Researcher: The target is an alpha/beta hydrolase fold domain-containing protein from Thermotogaceae, possibly a single domain of it: MRLKKIDGKKGYVVLVHGLGEHCGRYTWLIDLLRSEDYGLIMFDLPGHGENSGKKGHATFREIFEILDGIFHSEPDSFLMGHSLGGLIAIRYAELRNNVRGLIVTSPALKISNDNFFLRLLATLVSVISPKTTFNNGIDPYNLSPNIEAVKRYINDPLVHEKISAKLAFDMLVNSKRALREAFKIKIPCFIGVGEKDKITLPEGAYLFFNRVSSEDKTLKTYHGGYHELFEDPANMSLFLSDFVDWLRRH

The starting design is a 64-residue minibinder: SRDEFILGIFDAMFDYLPKKYRKTDDEDEKDDIKDAYRALYLQKINFLNNDDGDFVFVEFEVDF

This is the structural model for those sequences.
């Protein structure tokens, strides 16, 4: 596993990417943070991008161990996550007291295809055959209204459509825990969500925001926005501006 | 019936999970087995109550 680290005098933002993608899709964040004199640490999750392991095979436990190492080396860092990475960031911040501030976009708190039978299936297979691989069910056309961004995603050789039964179960349990334990978040918190997100339902972010105990919490909703605000031509400029304004205040 | 089949799955898993727990030496796998047991228990409650809503994941004590 390789960390991509760019220094900045105001401290680091640690990025956790989403399911099936990789940190190479976040080069826009490099220039943005550099212009504000913030550092960036990003990496490919296990089983993603250029990292080792079977595609879609990761556990929250091993990801938390990676984050523990990063925050030990660079204390006083922000934790940022998108989608699955947003859920990971929330859970890490709920379980640790070492995060300077929490930044999430489209956190995977309520999945659009969540029903009793899928929950039961994920639970059963995670015990019986945790290394079984499924299709992750993400429709690329629900990521962004920008067809060119969707084409780039579909044609990206480091993107995949896979998820292990173990990772699916980790997401199920941790999404419930994240909402239940949101009161533990007392650090500055920024939440960005698209109103038309059909992959991770914005209602999960609304519920999380309402339950967060922080005196410094911000929810930004983007009219007509989909799952990937950073690929949304109608909302990208507003999202980046809101994010930069938030960073300048912290 | 469909209901009897689904309840049978729960019963089979509640018999299986303690046995699996006792056979593993890995503490991380043991924790995973306990979480699966908790998830199945809470899902069974929802099933019996005909409730399709989200369950609250409660960390109740599991002792095998």
């Amino acid at each position: 596993m390789r960390l991509k680290k760019i220094d900045g005098k105001k401290g680091y933002v640690v990025l956790v990417h989403g399911l099936g993608e990789h940190c190479g899709r976040y080069t826009w964040l490099i220039d943005l943070l550099r212009s504000e004199d913030y550092g960036l640490i990003m990496f490919d999750l296990p089983g993603h991008g250029e990292n080792s392991g079977k595609k879609g095979h990761a556990t929250f436990r091993e990801i938390f161990e990676i984050l523990d190492g990063i925050f030990h080396s660079e204390p006083d860092s922000f934790l940022m996550g998108h989608s699955l990475g947003g859920l990971i960031a929330i859970r890490y911040a709920e379980l640790r007291n070492n995060v300077r501030g929490l930044i999430v976009t489209s956190p995977a708190l309520k999945i659009s295809n969540d029903n009793f039978f899928l929950r039961l299936l994920a639970t059963l297979v995670s015990v019986i055959s945790p290394k079984t691989t499924f299709n992750n069910g993400i429709d690329p056309y629900n990521l962004s209204p920008n067809i060119e961004a969707v084409k780039r995603y579909i044609n990206d050789p480091l993107v995949h459509e896979k998820i292990s039964a173990k990772l699916a179960f980790d997401m199920l349990v941790n999404s419930k825990r994240a909402l239940r334990e949101a009161f533990k978040i007392k650090i500055p918190c920024f939440i960005g969500v698209g109103e038309k997100d059909k992959i991770t339902l914005p209602e999960g972010a609304y519920l999380f925001f309402n339950r967060v105990s922080s005196e410094d919490k911000t929810l930004k909703t983007y009219h007509g926005g989909y799952h990937e605000l950073f690929e949304d031509p109608a909302n990208m400029s507003l999202f980046l501006s809101d994010f930069v304004d938030w960073l300048r205040r912290h | 019936s469909r209901d009897e089949f689904i309840l049978g799955i729960f019963d089979a898993m509640f018999d299986y999970l303690p046995k699996k727990y006792r056979k593993t030496d890995d503490e991380d796998e043991k924790d995973d087995i306990k979480d699966a047991y908790r998830a199945l228990y809470l899902q069974k409650i929802n099933f019996l109550n005909n409730d399709d809503g989200d369950f609250v994941f409660v960390e109740f004590e599991v002792d095998f």

What does the site look like?

Modeller: It is mostly helical. The binder's first helix covers a hydrophobic patch formed by target Phe116, Leu120, Leu124, Val127 and Ile128. Its second helix and the following loop meet target Phe169 and basic residues including Arg61, Arg119, Lys166 and Arg177. All structures and outcomes here are computed, not measured, with each effect drawn from comparing predicted interfaces.

Researcher: Could Phe10Tyr boost the binder's affinity?

Modeller: No, it is predicted to reduce binding greatly. Phe10, in the first helix, rests against target Phe116 and Leu120, whereas the tyrosine variant cannot be placed reliably. Burying a hydroxyl in this oily patch is probably costly.

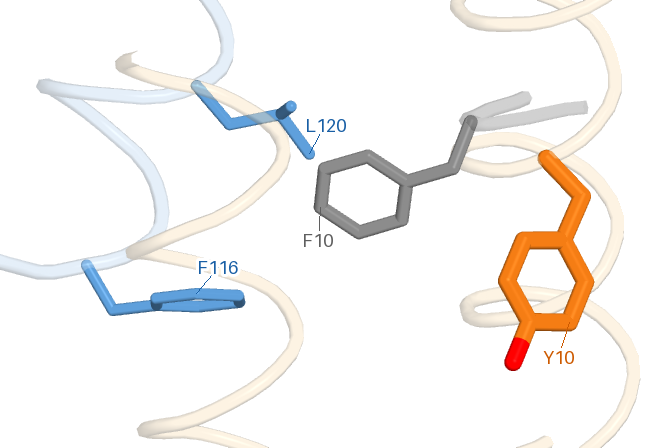
Phe10Tyr, with the old side chain gray, the new one orange, and target Phe116 and Leu120 blue. Dashes in these pictures mark polar contacts in a single prediction; some don't hold up in repeat predictions, and the text doesn't count them.

Researcher: What does Asp28Asn do to complex formation?

Modeller: It is predicted to leave it about unaffected. This second-helix residue trades its salt bridge with target Arg61 for hydrogen bonds, which may compensate. The starting sequence remains the working design.

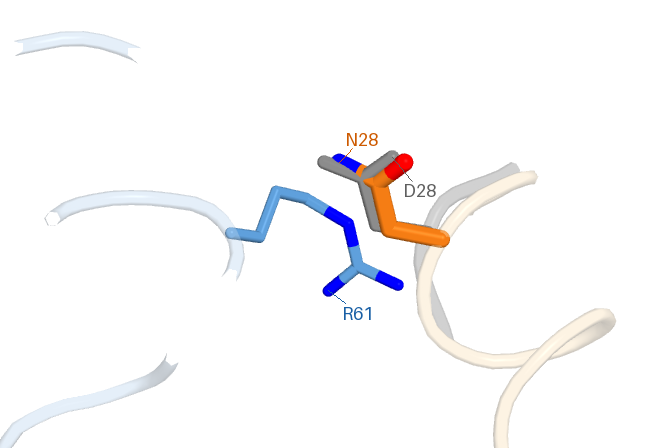
Asp28Asn beside target Arg61.

Researcher: With Phe10Arg, would the binder hold on more firmly?

Modeller: No, far less firmly, according to the prediction. No dependable binding arrangement emerges. As with tyrosine, the likely problem is a polar group, now charged, facing target Phe116 and Leu120.

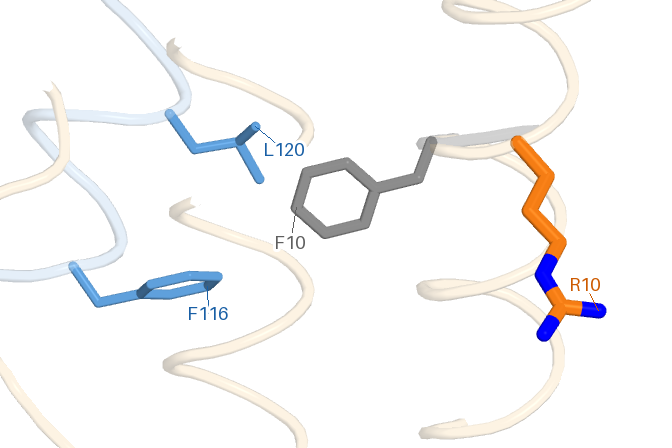
Phe10Arg laid onto the earlier design's pose, with target Phe116 and Leu120.

Researcher: Does the Glu59Met variant bind more tightly than the working design?

Modeller: No, it is modelled as binding less tightly. In the binder's loop, Glu59 forms a salt bridge with target Arg177, while methionine only lies against that arginine. A new bridge from binder Asp52 to target Arg119 apparently cannot repay the loss.

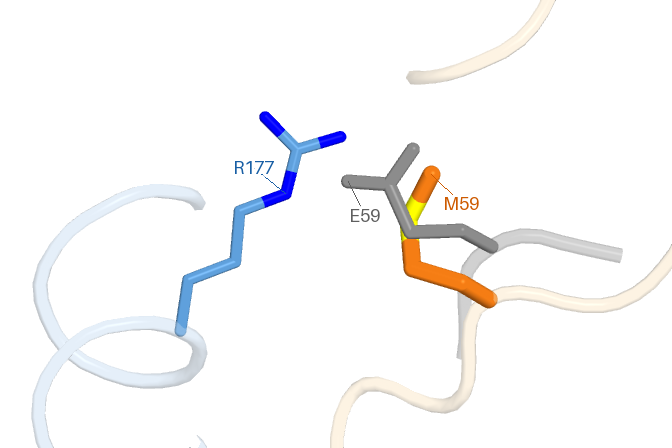
Glu59Met beside target Arg177.

Researcher: Characterise the outcome of Asp52Gln.

Modeller: Predicted binding is essentially unchanged. This loop residue hydrogen-bonds to target Arg119 through its backbone before and after, which may explain why the side chain matters little.

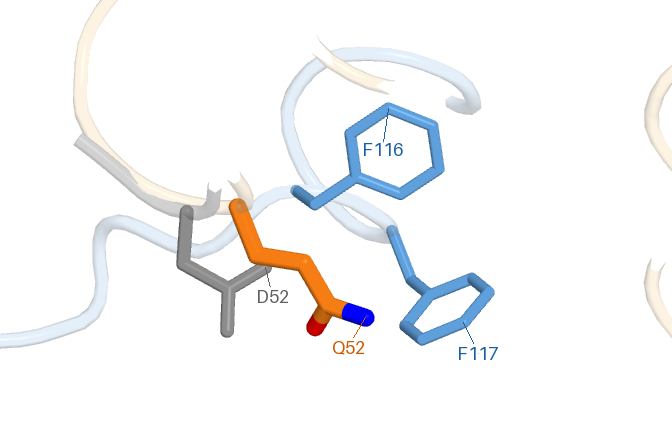
Asp52Gln with target Phe116 and Phe117.

Researcher: Could Glu59Asp boost affinity?

Modeller: Yes, it is expected to, and it enters the working design. Aspartate keeps the salt bridge with target Arg177, although it sits near the like charge of target Glu181. A shorter side chain may lose less freedom on pairing, but the contacts alone do not explain the gain.

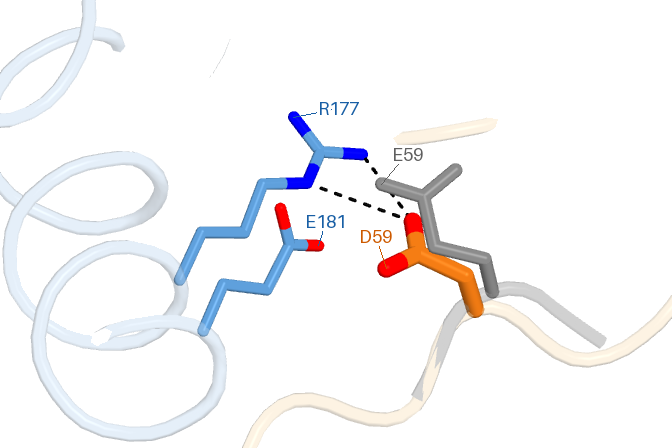
Glu59Asp with target Arg177 and Glu181.

Researcher: Predict the effect of Leu40Phe on complex formation.

Modeller: It is computed to stay about level, so leucine remains. In the second helix, Leu40 touches target Thr123, and phenylalanine also reaches Leu120 and Leu124. Elsewhere, binder Val56 gains contact with target Arg180, while binder Lys20 loses target Val127. These changes may offset each other.

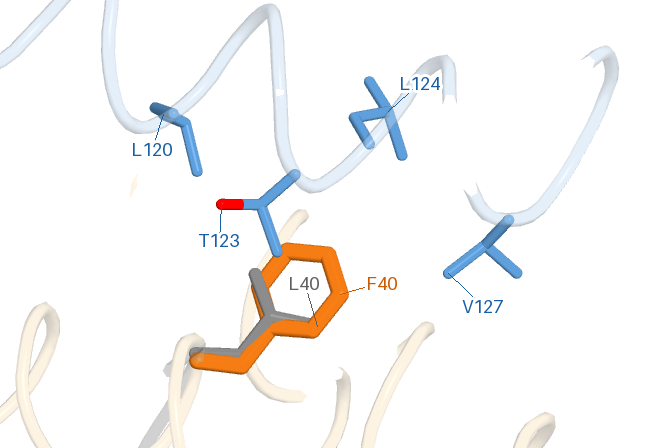
Leu40Phe with target Leu120, Thr123, Leu124 and Val127.

Researcher: Would Asp59Phe give a firmer hold?

Modeller: No, the predicted hold is much weaker. Phenylalanine cannot replace the salt bridge to target Arg177, and the variant's placement becomes uncertain. Together with methionine, this suggests that hydrophobic bulk is a poor substitute for charge here.

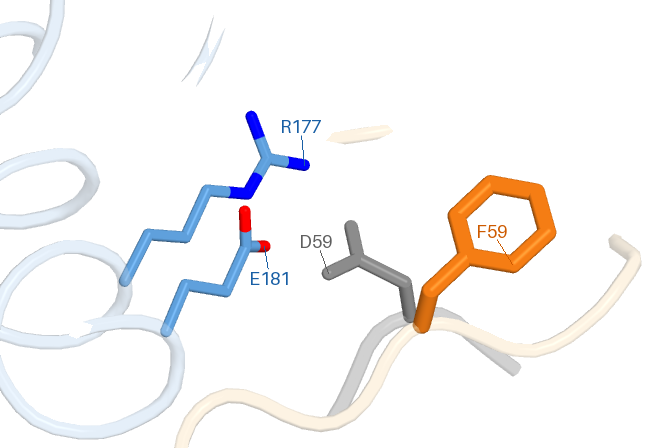
Asp59Phe with target Arg177 and Glu181.

Researcher: Does the Asn46Gln variant bind more tightly than the working design?

Modeller: Yes, far more tightly in the prediction, and the substitution is carried forward alongside Glu59Asp. Asn46, in the second helix, has no consistent partner. Glutamine is one methylene longer and hydrogen-bonds to target Arg119.

Binder Arg2 also settles against target Phe117, while binder Asp54 loses both its unfavourable proximity to target Asp114 and its salt bridges with target Arg119 and Lys176. The added reach plausibly helps, though these wider shifts may contribute.

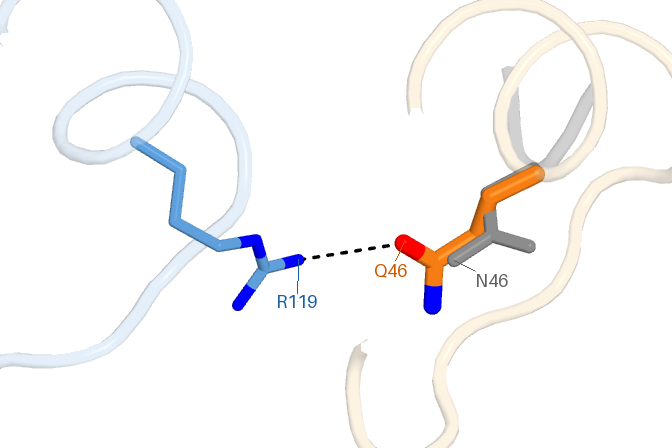
Asn46Gln beside target Arg119.

Researcher: How would you characterise Asp32Glu?

Modeller: It impairs predicted binding. From the second helix, Asp32 forms salt bridges with target Arg61 and Lys166. Glutamate keeps both and adds packing against that lysine, so the contacts leave the decline unexplained. The longer chain may fit less comfortably.

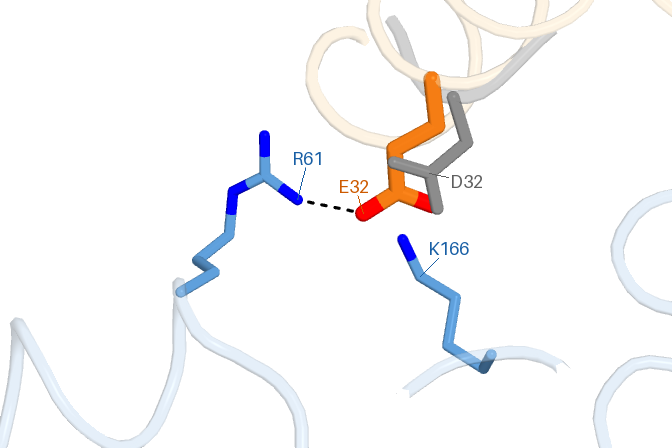
Asp32Glu with target Arg61 and Lys166.

Researcher: Could Gln43Ser strengthen binding?

Modeller: No, it is expected to weaken it. Gln43, in the second helix, lies against target Arg119 and hydrogen-bonds to target Thr123 and the backbone of Leu120. Serine offers only a hydrogen bond to that arginine, and binder Met13 loses contact with target Val127. Serine seems too short to tie these neighbours together.

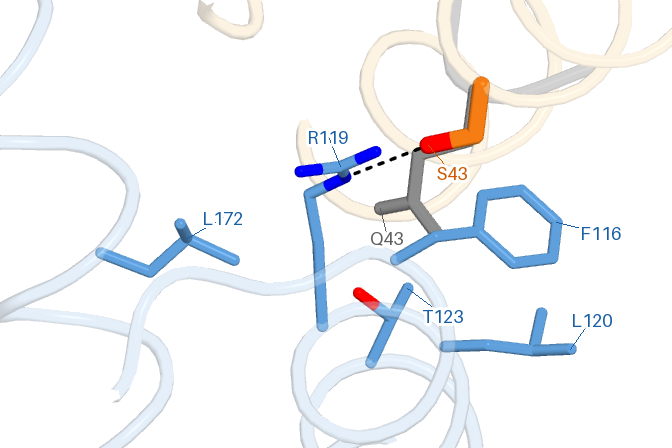
Gln43Ser with target Phe116, Arg119, Leu120, Thr123 and Leu172.

Researcher: What is the prediction for the Phe55Asp trial?

Modeller: Complex formation is predicted to be disfavoured. In the binder's loop, Phe55 nestles against target Arg119, Leu172 and Lys176, whereas aspartate only grazes target Lys110, Lys176 and Arg211. Binder Gln43 and Gln46 both lose their contact with target Arg119, although binder Asp52 and Asp54 gain polar interactions. Arginine and lysine have long nonpolar stems, which here seem better served by a ring than by an opposite charge.

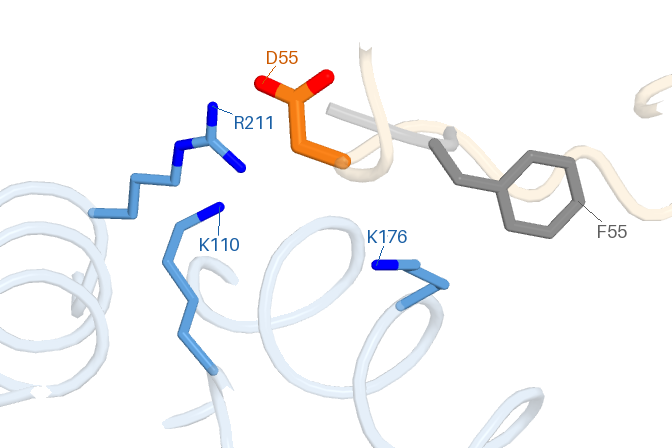
Phe55Asp, with the old binder laid onto the new pose, near target Lys110, Lys176 and Arg211.

Researcher: Would the binder grip more firmly with Asp32Lys?

Modeller: No, less firmly, as modelled. Lysine pairs with target Asp170 in place of the bridges to target Arg61 and Lys166. Binder Glu29 picks up that target lysine and binder Ala36 meets target Phe169, but binder Arg2 leaves target Phe117 and binder Asp28 loses its backbone hydrogen bond to target Arg61. Given the glutamate result, both charge and length probably matter here.

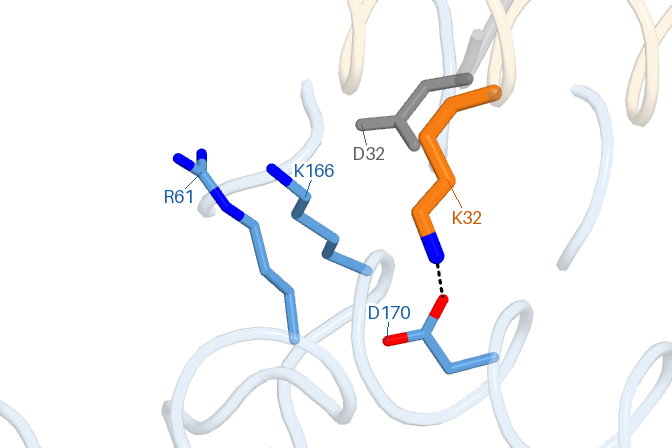
Asp32Lys with target Arg61, Lys166 and Asp170.

Researcher: Does the Ile9Phe variant bind more tightly than the working design?

Modeller: No, its computed binding is far weaker. Either side chain touches target Leu124 from the first helix, so the contacts offer no clear cause. The larger, flat ring may be the wrong shape for this spot.

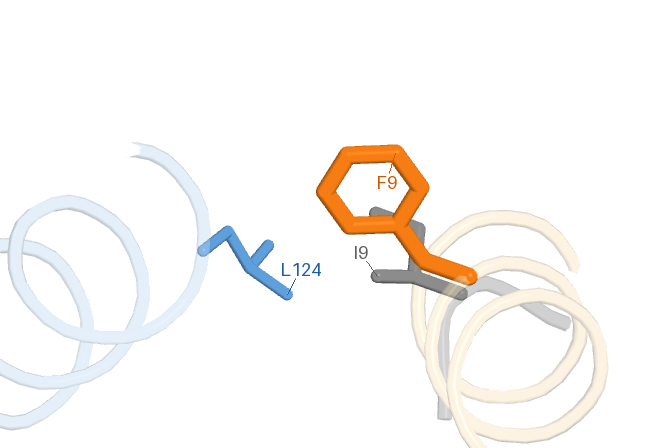
Ile9Phe beside target Leu124.

Researcher: Characterise the outcome of Asp59Asn.

Modeller: Predicted binding is severely impaired. Asparagine is nearly the same size as aspartate, but the salt bridge to target Arg177 becomes a hydrogen bond. Removing the like-charge pairing with target Glu181 does not rescue it. With methionine and phenylalanine also losing, negative charge appears to be the key property.

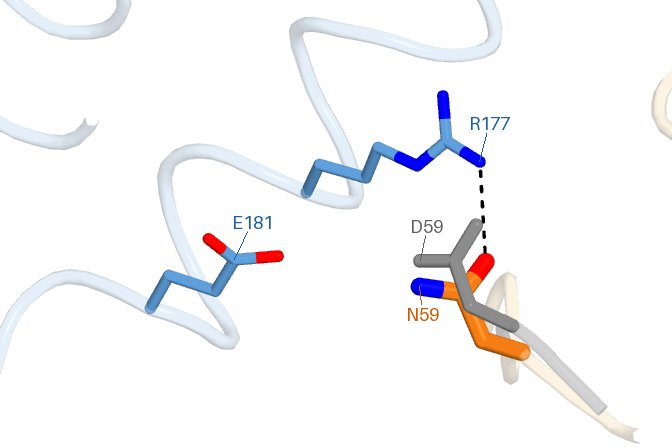
Asp59Asn with target Arg177 and Glu181.

Researcher: Which design is best overall?

Modeller: The one carrying Asn46Gln+Glu59Asp, predicted to bind far better than the start, with a confidently modelled interface: SRDEFILGIFDAMFDYLPKKYRKTDDEDEKDDIKDAYRALYLQKIQFLNNDDGDFVFVDFEVDF

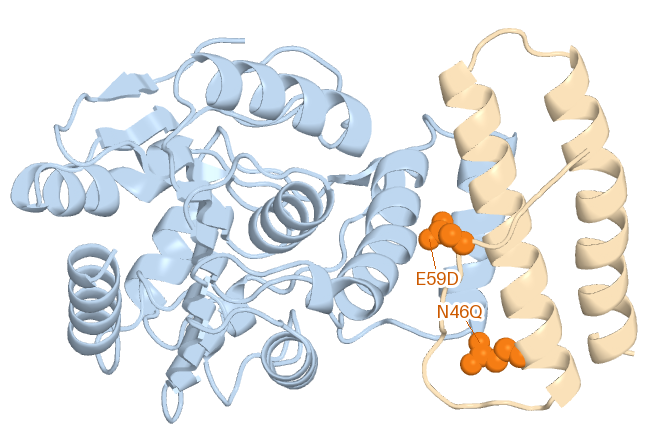
The final complex, with the target pale blue, the binder pale orange, and the Asn46Gln+Glu59Asp side chains as orange spheres.

Researcher: What does this target want from a binder?

Modeller: The predictions favour a well-fitted nonpolar face over target Phe116, Leu120 and Leu124, supplied in part by binder Ile9 and Phe10. Around target Arg119, they favour glutamines at binder positions 43 and 46, long enough to reach their hydrogen-bond partners, and the aromatic packing of binder Phe55. They also favour short acidic side chains: binder Asp32 against target Arg61 and Lys166, and binder Asp59 against target Arg177.

On the binder, the predictions argue against polar groups at position 10, phenylalanine at 9, shorter side chains at 43 or 46, aspartate at 55, lengthening or charge reversal at 32, and loss of the negative charge at 59. Positions 28, 40 and 52 each tolerate the one substitution tried, with no clear predicted gain.